The binder covers a mostly helical patch of its target, a polymerase beta nucleotidyltransferase domain-containing protein from Bacteroidota. Hydrophobic side chains lie exposed along the helix, with charged residues and loops around them. The binder is an antibody Fv, made of a VH and a VL chain. All structures and outcomes here come from a prediction model, and none is measured in an experiment.

Target sequence: MQNEINNKIIDYLIQYNPTRIGLFGSYARNEDKPGSDIDILVDFSDKITLFDLGGIKYDLSEILKRPVDIVSERGLNTRLRDSILKDLKVIF

Starting binder: VH: EVKLVESGGGLVKPGGSLKLSCAASGFTSSYPGESWVRQTADKRLEWVASILQDGSTFYSGSVKGRFTISRDIARNILYLQMSSLRSEDTAMYYCARLTKDPRYTYYWGQGTLVTVSA VL: DVVVTQTPLSLPVSLGDQASISCRSSQSLEDSDVDADFEWYLQKPGQSPKLLIYKADNRASGVPDRFSGSGSGTDFTLKISRVEAEDLGVYYCFQLLEDTGTFGGGTKLEIK

Folding the sequences together gives this model.
């Protein structure tokens, strides 16, 4: 189940030349509820704008049939960084 | 042929309200986002608001709390609900749609004029 | 508040000249949670603005290769290697930093 979802995430995100893809939050801990967000951290090699992130979030939500939250690794503020990295499951 | 057409502009008194529409046609693919941009008589451009493909919205500080960007996806219409209008909101209002497929570009409408005057 | 200062305000040129337009932001894009959302637009008389450059150095669809963008951080430049008559108009830069967008004041490119 998670391997299938992980592969779909990777297959979509490859077009943006990521250097790292990880999962965090309740989904990464196997504590998620049906319909809850899948939280994804990405380190992009390509230049990424806020409009790009909005489009990526939309496309992945359609592919996975679940809400997706996506965070750029370079855009993490310091308060969220420790929490996200604590739970991070690297998939790429 | 892709086209954006703004409407709903007009003359309104300070403190009044107005709702702008932007009808899109000819677009065949998804798009990352849409924006409202205004141009004052001195030709300065001012970003007003954006709505992203995922539904996230962003507003300039000058309009936040007074303006609301929204859309009707099924009818392919972008809206700007303006309230508590001020004289400094007088401008030509453009809608713009960012596309990425097949080409990264913005399409712009022709604009609709909003005049806020006593 | 972010301030974007665009220079020059007016740029008279002869056809075939190189032209250079600069924008300087009061706040660096390198500290942003996204890379850079810095754009250049051309507005011809009676027309809507048209995107020339996105993400600082990428040409938009249909834009000739005589246009090039460069820069990072606070300083960005648009260059036109050989100005043609169709290039005349007002150029604007635009920075989207976090959730705030700011246009430069504009540069009128005109024949001297």
């Amino acid at each position: 189940m998670q391997n299938e979802i992980n592969n779909k995430i990777i297959d979509y995100l490859i077009q943006y030349n990521p250097t790292r893809i990880g999962l965090f939050g309740s989904y990464a801990r196997n504590e998620d509820k049906p319909g809850s967000d899948i939280d994804i951290l990405v380190d992009f090699s390509d230049k990424i704008t806020l409009f790009d992130l909005g489009g990526i979030k939309y496309d992945l939500s359609e592919i996975l049939k679940r809400p997706v939250d996506i965070v750029s690794e370079r855009g993490l503020n310091t308060r969220l960084r420790d929490s996200i990295l604590k739970d991070l499951k690297v998939i790429f | 042929e892709v086209k954006l057409v703004e409407s709903g502009g007009g003359l309104v008194k300070p403190g009044g309200s107005l709702k702008l529409s932007c009808a899109a046609s000819g677009f065949t693919s998804s798009y990352p986002g849409e924006s409202w941009v205004r141009q004052t008589a001195d030709k300065r451009l001012e970003w007003v608001a954006s709505i992203l493909q995922d539904g996230s919205t962003f507003y300039s500080g000058s309009v936040k709390g007074r303006f609301t960007i929204s859309r009707d996806i099924a009818r392919n219409i972008l809206y700007l609900q303006m309230s508590s209008l001020r004289s400094e909101d007088t401008a030509m209002y453009y809608c713009a749609r960012l596309t990425k497929d097949p080409r990264y570009t913005y399409y712009w409408g022709q604009g609709t004029l909003v005049t806020v005057s006593a | 508040d972010v301030v974007v200062t665009q220079t020059p305000l007016s740029l008279p040129v002869s056809l075939g000249d190189q032209a250079s337009i600069s924008c300087r932001s009061s706040q660096s894009l390198e500290d942003s949670d996204v890379d850079a959302d810095f754009e250049w637009y051309l507005q011809k008389p009676g027309q809507s603005p048209k995107l020339l450059i996105y993400k600082a150095d990428n040409r938009a669809s249909g834009v000739p290769d005589r246009f090039s963008g460069s820069g990072s951080g606070t300083d960005f430049t648009l260059k036109i290697s050989r100005v043609e008559a169709e290039d005349l108009g007002v150029y604007y830069c635009f920075q989207l930093l976090e959730d705030t967008g700011t246009f430069g004041g504009g540069t009128k490119l005109e024949i001297k």

Residues are numbered sequentially along each chain, not by an antibody convention. The target's helical stretch runs from Leu50 to Asp59, flanked by a loop holding Lys47 to Thr49 and another holding Arg74 and Gly75. At the start, VH lies along the helix while VL meets its beginning and both loops. Each variant is compared with its parent, the best design up to that point.

## Four replacements in VL

Would you expect valine in place of VL Glu30, glycine in place of VL Ser32, phenylalanine in place of VL Asp33 and threonine in place of VL Asp99, together, to loosen the binder's hold? No, the predicted hold tightens.

In CDR-L1, Asp33 rests against target Gly75, whereas Phe33 reaches target Leu53, Ile70, Val71 and Ser72, a largely nonpolar surface that should suit a ring better than a charge. Ser32 only grazes target Arg74, but Gly32 hydrogen-bonds to it through the backbone. Position 30 has no lasting contact either way, and position 99 in CDR-L3 stays at the fringe of target Leu50. This comparison cannot divide the credit. All four replacements carry forward into the new parent.

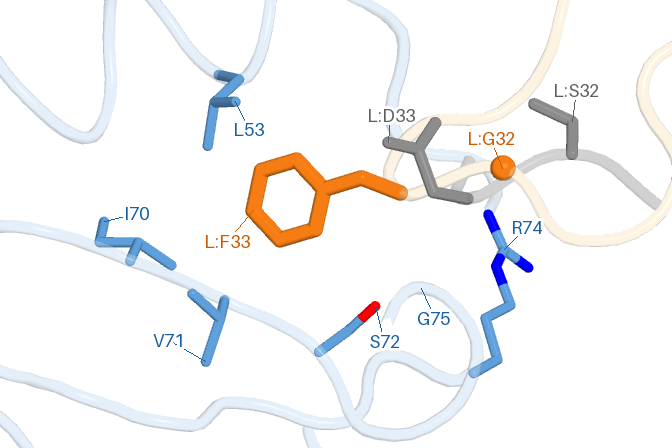
Phenylalanine in place of VL Asp33 and glycine in place of VL Ser32 near target Leu53, Ile70, Val71 and Arg74, with old side chains gray, new ones orange and target residues blue. In every panel, a dashed line is a polar contact in that particular model; the text goes by what most predictions agree on, which may be fewer bonds.

## VH position 52

How would you rate lysine in place of VH Leu52? Very harmful to binding, the prediction says.

Leu52, in CDR-H2, lies against target Leu50, Phe51 and Gly54. Lysine keeps the leucine and phenylalanine contacts but loses the glycine, and probably pays for bringing a charge onto an oily surface. VH Phe58 gains contact with target Phe51, but VL Gly32 loses its hydrogen bond and VL Phe33 leaves target Ile70 and Val71. The parent stays.

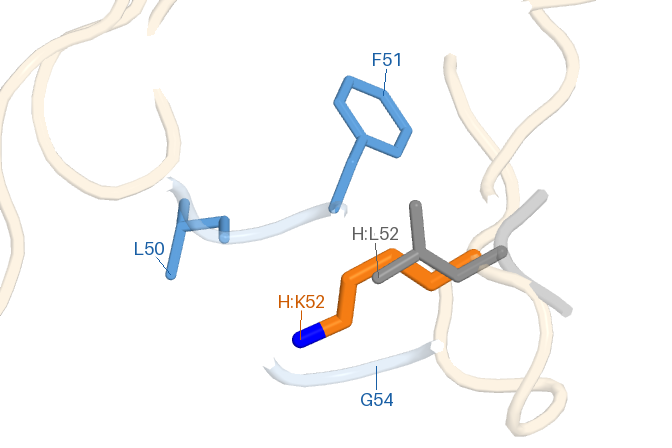
Lysine in place of VH Leu52, with target Leu50, Phe51 and Gly54.

## VL position 56

What is your verdict on glycine in place of VL Ala56: tighter, looser or the same? About the same, as modelled.

The alanine, in CDR-L2, just brushes target Lys47, and glycine makes no lasting contact. So marginal a methyl group apparently contributes little. The parent keeps its alanine.

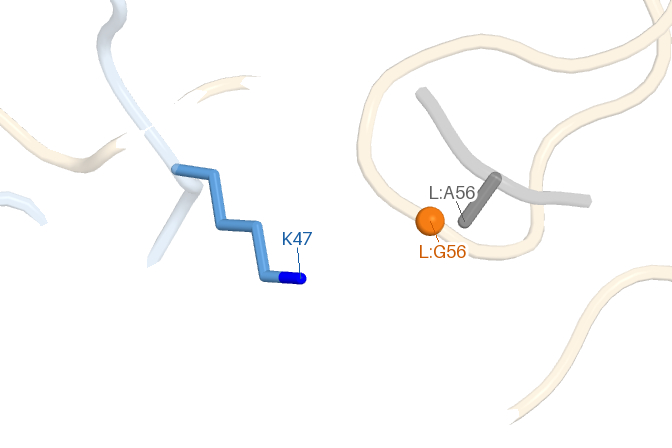
Glycine in place of VL Ala56, with target Lys47.

## VL position 96

True or false: does valine in place of VL Leu96 strengthen binding? False; predicted binding gets weaker.

Leu96 extends from CDR-L3 to target Leu50 and Phe51. Valine is also hydrophobic, but it is a carbon shorter and holds neither contact. Reach seems to matter here as well as chemistry, and Leu96 is retained.

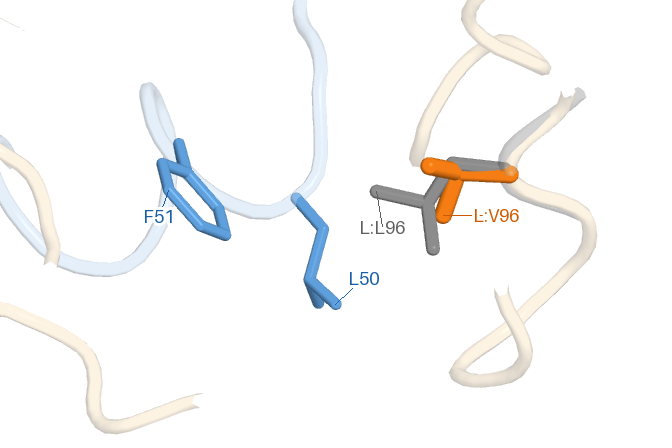
Valine in place of VL Leu96, with target Leu50 and Phe51.

## VH 35, 50 and 98 with VL 35

What is your best estimate for leucine in place of VH Ser35, arginine in place of VH Ser50, phenylalanine in place of VH Leu98 and tyrosine in place of VL Asp35? They greatly weaken binding, by the model's estimate.

In the parent, VH Ser50 and Leu98 touch target Phe51, and VH Ser35 lies at its edge. VL Asp35 leans on target Lys47, hydrogen-bonds to the backbone of target Ile48 and forms a salt bridge with target Arg74. The variant cannot be placed reliably on the target, so its contacts are unknown. Crowding around Phe51 and removal of the aspartate's charge are both plausible causes. None of these replacements is kept.

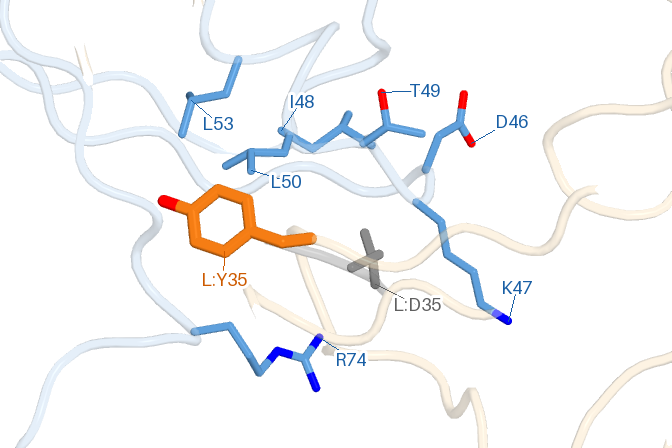
Tyrosine in place of VL Asp35, with target residues including Lys47, Ile48 and Arg74.

## VH position 33

Would you expect leucine in place of VH Gly33 to loosen the hold? Yes, it loosens in the model.

Despite its size, leucine at this CDR-H1 position only skims target Phe51, as glycine does. VH Lys100 and Tyr104 gain contact with that ring, but VH Leu52 loses target Phe51 and Gly54, and VH Gln53 loses target Gly55. The added bulk seems to push CDR-H2 from its seat on the helix. Glycine remains.

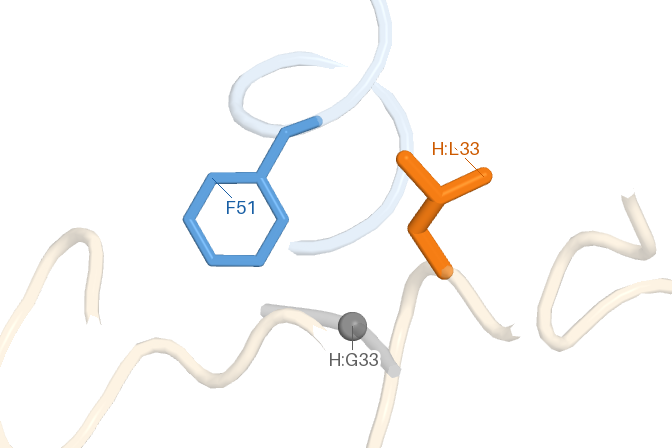
Leucine in place of VH Gly33, with target Phe51.

## VH position 58

How does valine in place of VH Phe58 rate? Roughly neutral for predicted binding.

Both side chains meet target Leu50 from CDR-H2, which suggests that a small hydrophobic group is enough here. Elsewhere, VH Asp54 gains contact with target Lys57, and VL Lys55 no longer nestles against target Lys47. With no clear advantage, the variant is set aside.

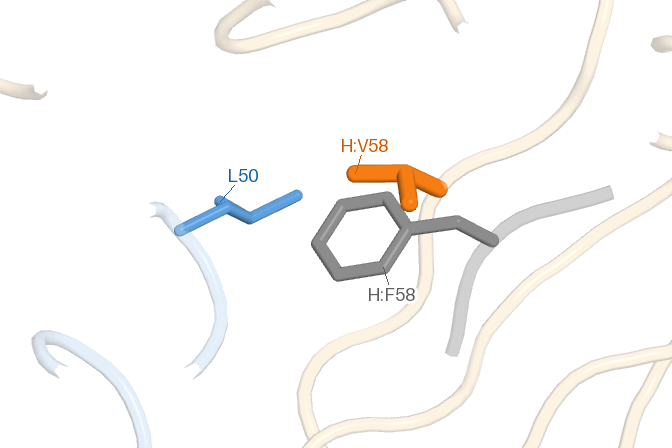
Valine in place of VH Phe58, with target Leu50.

## VL position 35

Is binding tighter, looser or the same with glutamate in place of VL Asp35? Looser, by prediction.

Glutamate keeps the contact with target Lys47 and the backbone-to-backbone hydrogen bond with target Ile48. It loses the side-chain hydrogen bond to the Ile48 backbone and the salt bridge with target Arg74. The charge is unchanged, so the extra methylene probably carries the carboxylate past the spot where it can serve both partners. The aspartate stays.

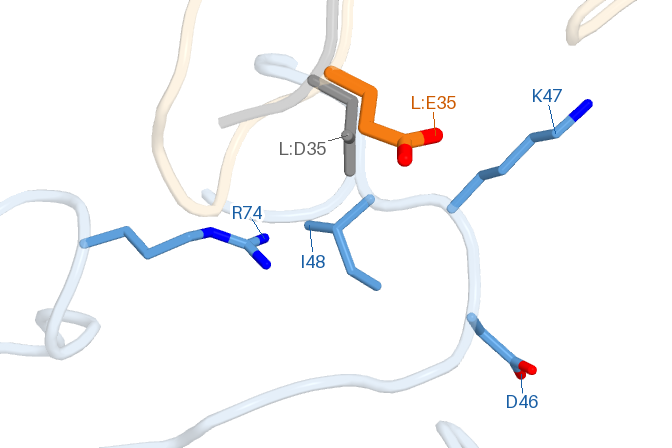
Glutamate in place of VL Asp35, with target Asp46, Lys47, Ile48 and Arg74.

## VH 33 and 54 with VL 31 and 33

Is it true that valine in place of VH Gly33, proline in place of VH Asp54, alanine in place of VL Asp31 and leucine in place of VL Phe33 strengthen binding? No; computed binding gets much weaker.

VH Val33 settles against target Phe51, but VH Pro32 and Leu52 lose that ring. VH Pro54 meets target Lys57 instead of Gly54. VH Pro32 shifts to target Gly54 and Gly55, VH Gln53 leaves Gly55, and VH Ser30 reaches target Tyr58.

In VL, Ala31 gives up the aspartate's faint contact with target Arg74 and Gly75, and Leu33 merely skirts target Ser72 and Gly75, leaving the phenylalanine's patch. Both chains seem to sit less well, though no single replacement can be blamed. The parent is unchanged.

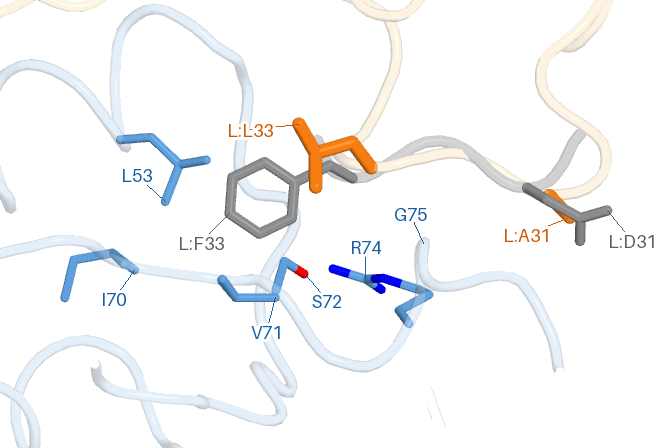
Leucine in place of VL Phe33 and alanine in place of VL Asp31, with target residues including Leu53, Ile70, Val71, Arg74 and Gly75.

## VH 33 and 50 with VL 33 and 34

Would you estimate that leucine in place of VH Gly33, tyrosine in place of VH Ser50, leucine in place of VL Phe33 and alanine in place of VL Val34 strengthen, weaken or preserve binding? They weaken it, by the computed estimate.

VH Leu33 and Tyr50 both contact target Phe51, yet VH Pro32 loses it and VH Leu52 loses target Gly54. VL Leu33 makes only glancing contacts. VL Ala34 keeps target Thr49 and Leu50 but, unlike valine, misses Leu53, and the VL Gly32 hydrogen bond disappears. Extra bulk near Phe51 apparently does not make up for thinner coverage of Leu53. The variant is dropped.

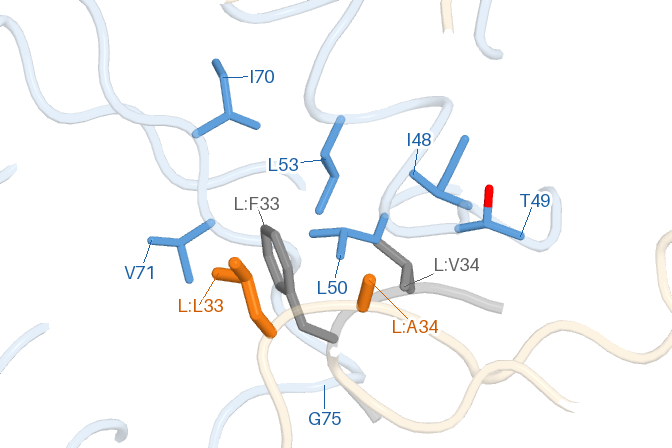
Leucine in place of VL Phe33 and alanine in place of VL Val34, with target residues including Thr49, Leu50, Leu53 and Ile70.

## VH 50, 52 and 54 with VL 35

Should leucine in place of VH Ser50, glycine in place of VH Leu52, glutamate in place of VH Asp54 and asparagine in place of VL Asp35 loosen the hold? Yes, the predicted hold loosens sharply.

The model finds no trustworthy arrangement for this complex, so any explanation rests on the parent. Glycine removes the side chain that covers target Leu50, Phe51 and Gly54, and asparagine lacks the charge that pairs with target Arg74. The other replacements add bulk beside target Phe51 and Gly54. Their separate effects are unknown, and none goes forward.

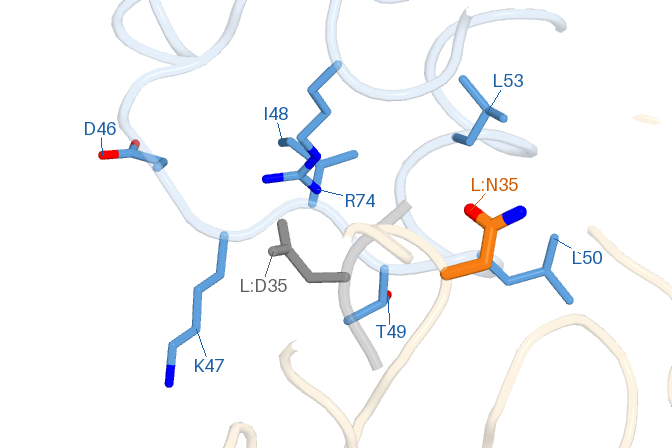
Asparagine in place of VL Asp35, with the variant laid onto the parent's pose near target Lys47, Ile48 and Arg74.

## VH position 54

How would you rate leucine in place of VH Asp54? Most likely harmful, going by the model.

The aspartate sits against target Gly54, while leucine lies against target Lys57 and Tyr58. Its neighbours lose ground: VH Leu52 parts from target Gly54, and VH Gln53 from target Gly55. These glycines let a loop come very close to the helix, and the new contacts may come at the cost of that fit. Asp54 is kept.

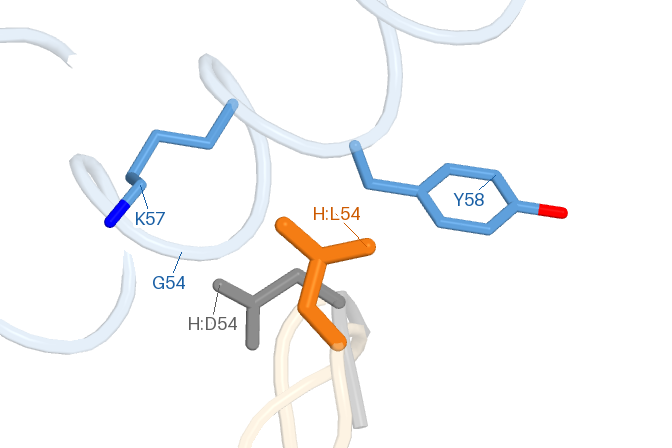
Leucine in place of VH Asp54, with target Gly54, Lys57 and Tyr58.

## VL position 33

What is your verdict on aspartate in place of VL Phe33, restoring the starting residue? Looser binding is predicted.

The ring's contacts with target Leu53, Ile70 and Val71 vanish, leaving only a light touch on target Ser72 and Gly75. VL Gly32 also loses its hydrogen bond to target Arg74. This reversal isolates the phenylalanine as a contributor to the earlier gain, probably because it covers nonpolar surface and steadies its loop. It stays in the parent.

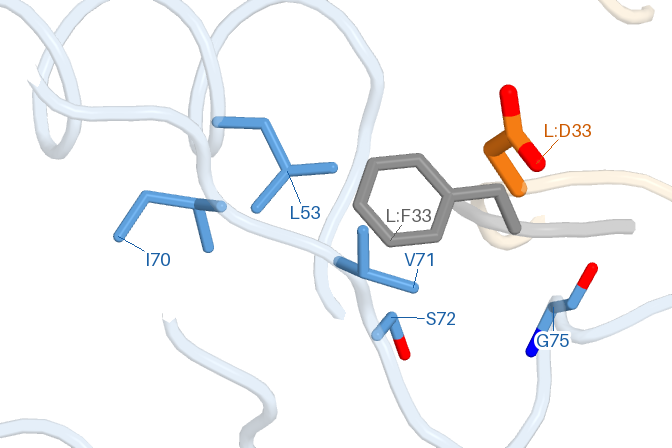
Aspartate in place of VL Phe33, with target Leu53, Ile70, Val71, Ser72 and Gly75.

## VH position 32

True or false: does leucine in place of VH Pro32 strengthen binding? True, modelled binding improves.

Both residues contact target Phe51 from CDR-H1, so the local contact does not explain the gain. The differences appear in CDR-H3, where VH Lys100 forms a salt bridge with target Asp59 and VH Tyr104 hydrogen-bonds to target Thr49. Releasing proline's backbone constraint may let the loops settle more favorably. This variant becomes the parent.

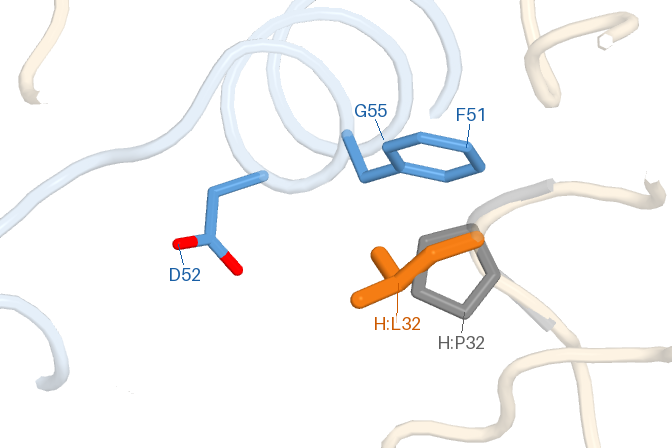
Leucine in place of VH Pro32, with target Phe51, Asp52 and Gly55.

## VH position 104

What is your best estimate for arginine in place of VH Tyr104? It strengthens binding, by the model's estimate.

This CDR-H3 position trades a hydrogen bond to target Thr49 for a salt bridge with target Asp52. VH Asp101 also ends up near Asp52, an unfavorable meeting of negative charges, but the arginine's attraction appears to outweigh it. Arg104 joins the parent.

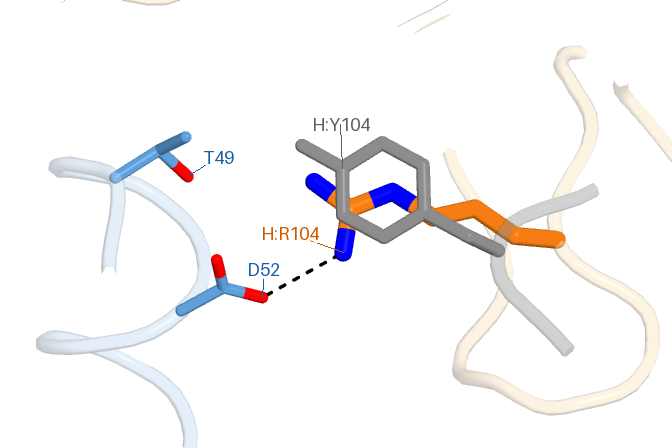
Arginine in place of VH Tyr104, with target Thr49 and Asp52.

## VH 104 and 106 with VL 31 and 33

Would you expect glycine in place of VH Arg104, leucine in place of VH Tyr106, valine in place of VL Asp31 and proline in place of VL Phe33 to loosen the hold? Yes, the computed hold loosens.

VH Gly104 loses the salt bridge with target Asp52, although VH Arg103 takes it over and VH Asp101 moves away. VH Leu106 lacks the tyrosine's slight contact with target Phe51, and VH Leu52 slips off target Gly54.

VL Pro33 still hydrogen-bonds to target Ser72 through the backbone but leaves target Leu53. VL Val31 loses the backbone bond to target Gly75 that Asp31 makes in this parent, and VL Gly32 switches its bond from target Arg74 to Gly75. Since several polar contacts find substitutes, lost hydrophobic contact may be the larger cost, though the replacements cannot be separated. The parent stands.

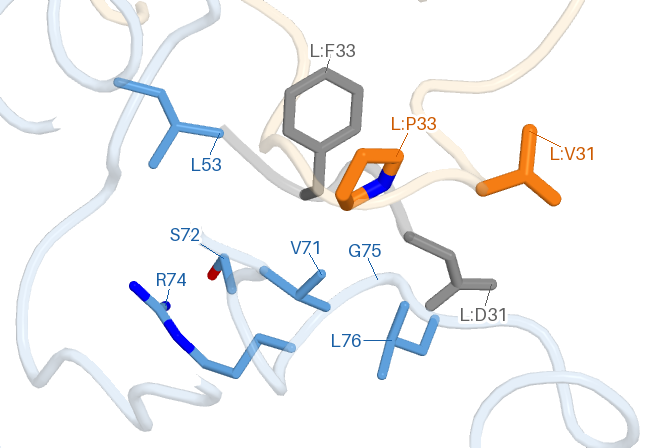
Proline in place of VL Phe33 and valine in place of VL Asp31, with target residues including Leu53, Ser72, Arg74 and Gly75.

## What the target wants

The best design is the parent carrying VH Leu32 and Arg104 with VL Val30, Gly32, Phe33 and Thr99. Its predicted binding is far better than the starting binder's, and its interface is modelled with confidence.

Final binder: VH: EVKLVESGGGLVKPGGSLKLSCAASGFTSSYLGESWVRQTADKRLEWVASILQDGSTFYSGSVKGRFTISRDIARNILYLQMSSLRSEDTAMYYCARLTKDPRRTYYWGQGTLVTVSA VL: DVVVTQTPLSLPVSLGDQASISCRSSQSLVDGFVDADFEWYLQKPGQSPKLLIYKADNRASGVPDRFSGSGSGTDFTLKISRVEAEDLGVYYCFQLLETTGTFGGGTKLEIK

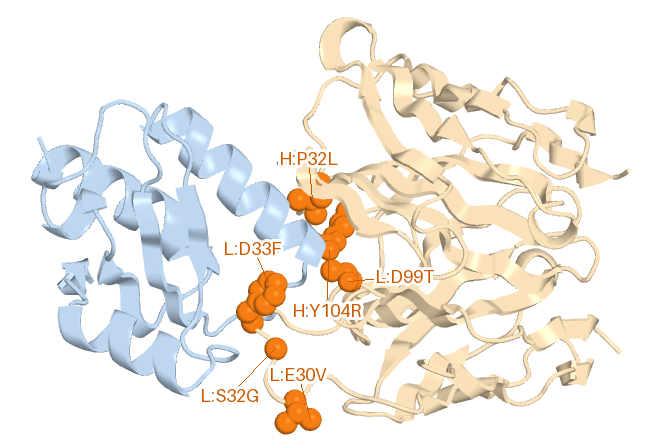
The whole final complex, with the target pale blue, the binder pale orange and side chains that differ from the start as orange spheres.

The predictions favor hydrophobic side chains of sufficient reach around target Leu50, Phe51 and Leu53. VH Leu32, Leu52 and Leu98 and VL Leu96 surround Phe51, while VL Phe33 and Val34 cover Leu53. VH 58 accepts phenylalanine or valine, and VL 56 accepts alanine or glycine.

Around this core, they favor well-placed opposite charges: VL Asp35 for target Arg74 and the Ile48 backbone, VH Arg104 and VL Lys55 for target Asp52, and VH Lys100 for target Asp59. They also favor keeping CDR-H2 close to target Gly54 and Gly55.

By the same predictions, the things to avoid are bulk at VH 33, lysine at VH 52, leucine at VH 54, a shorter side chain at VL 96, loss of the ring at VL 33, and even a small lengthening of the aspartate at VL 35.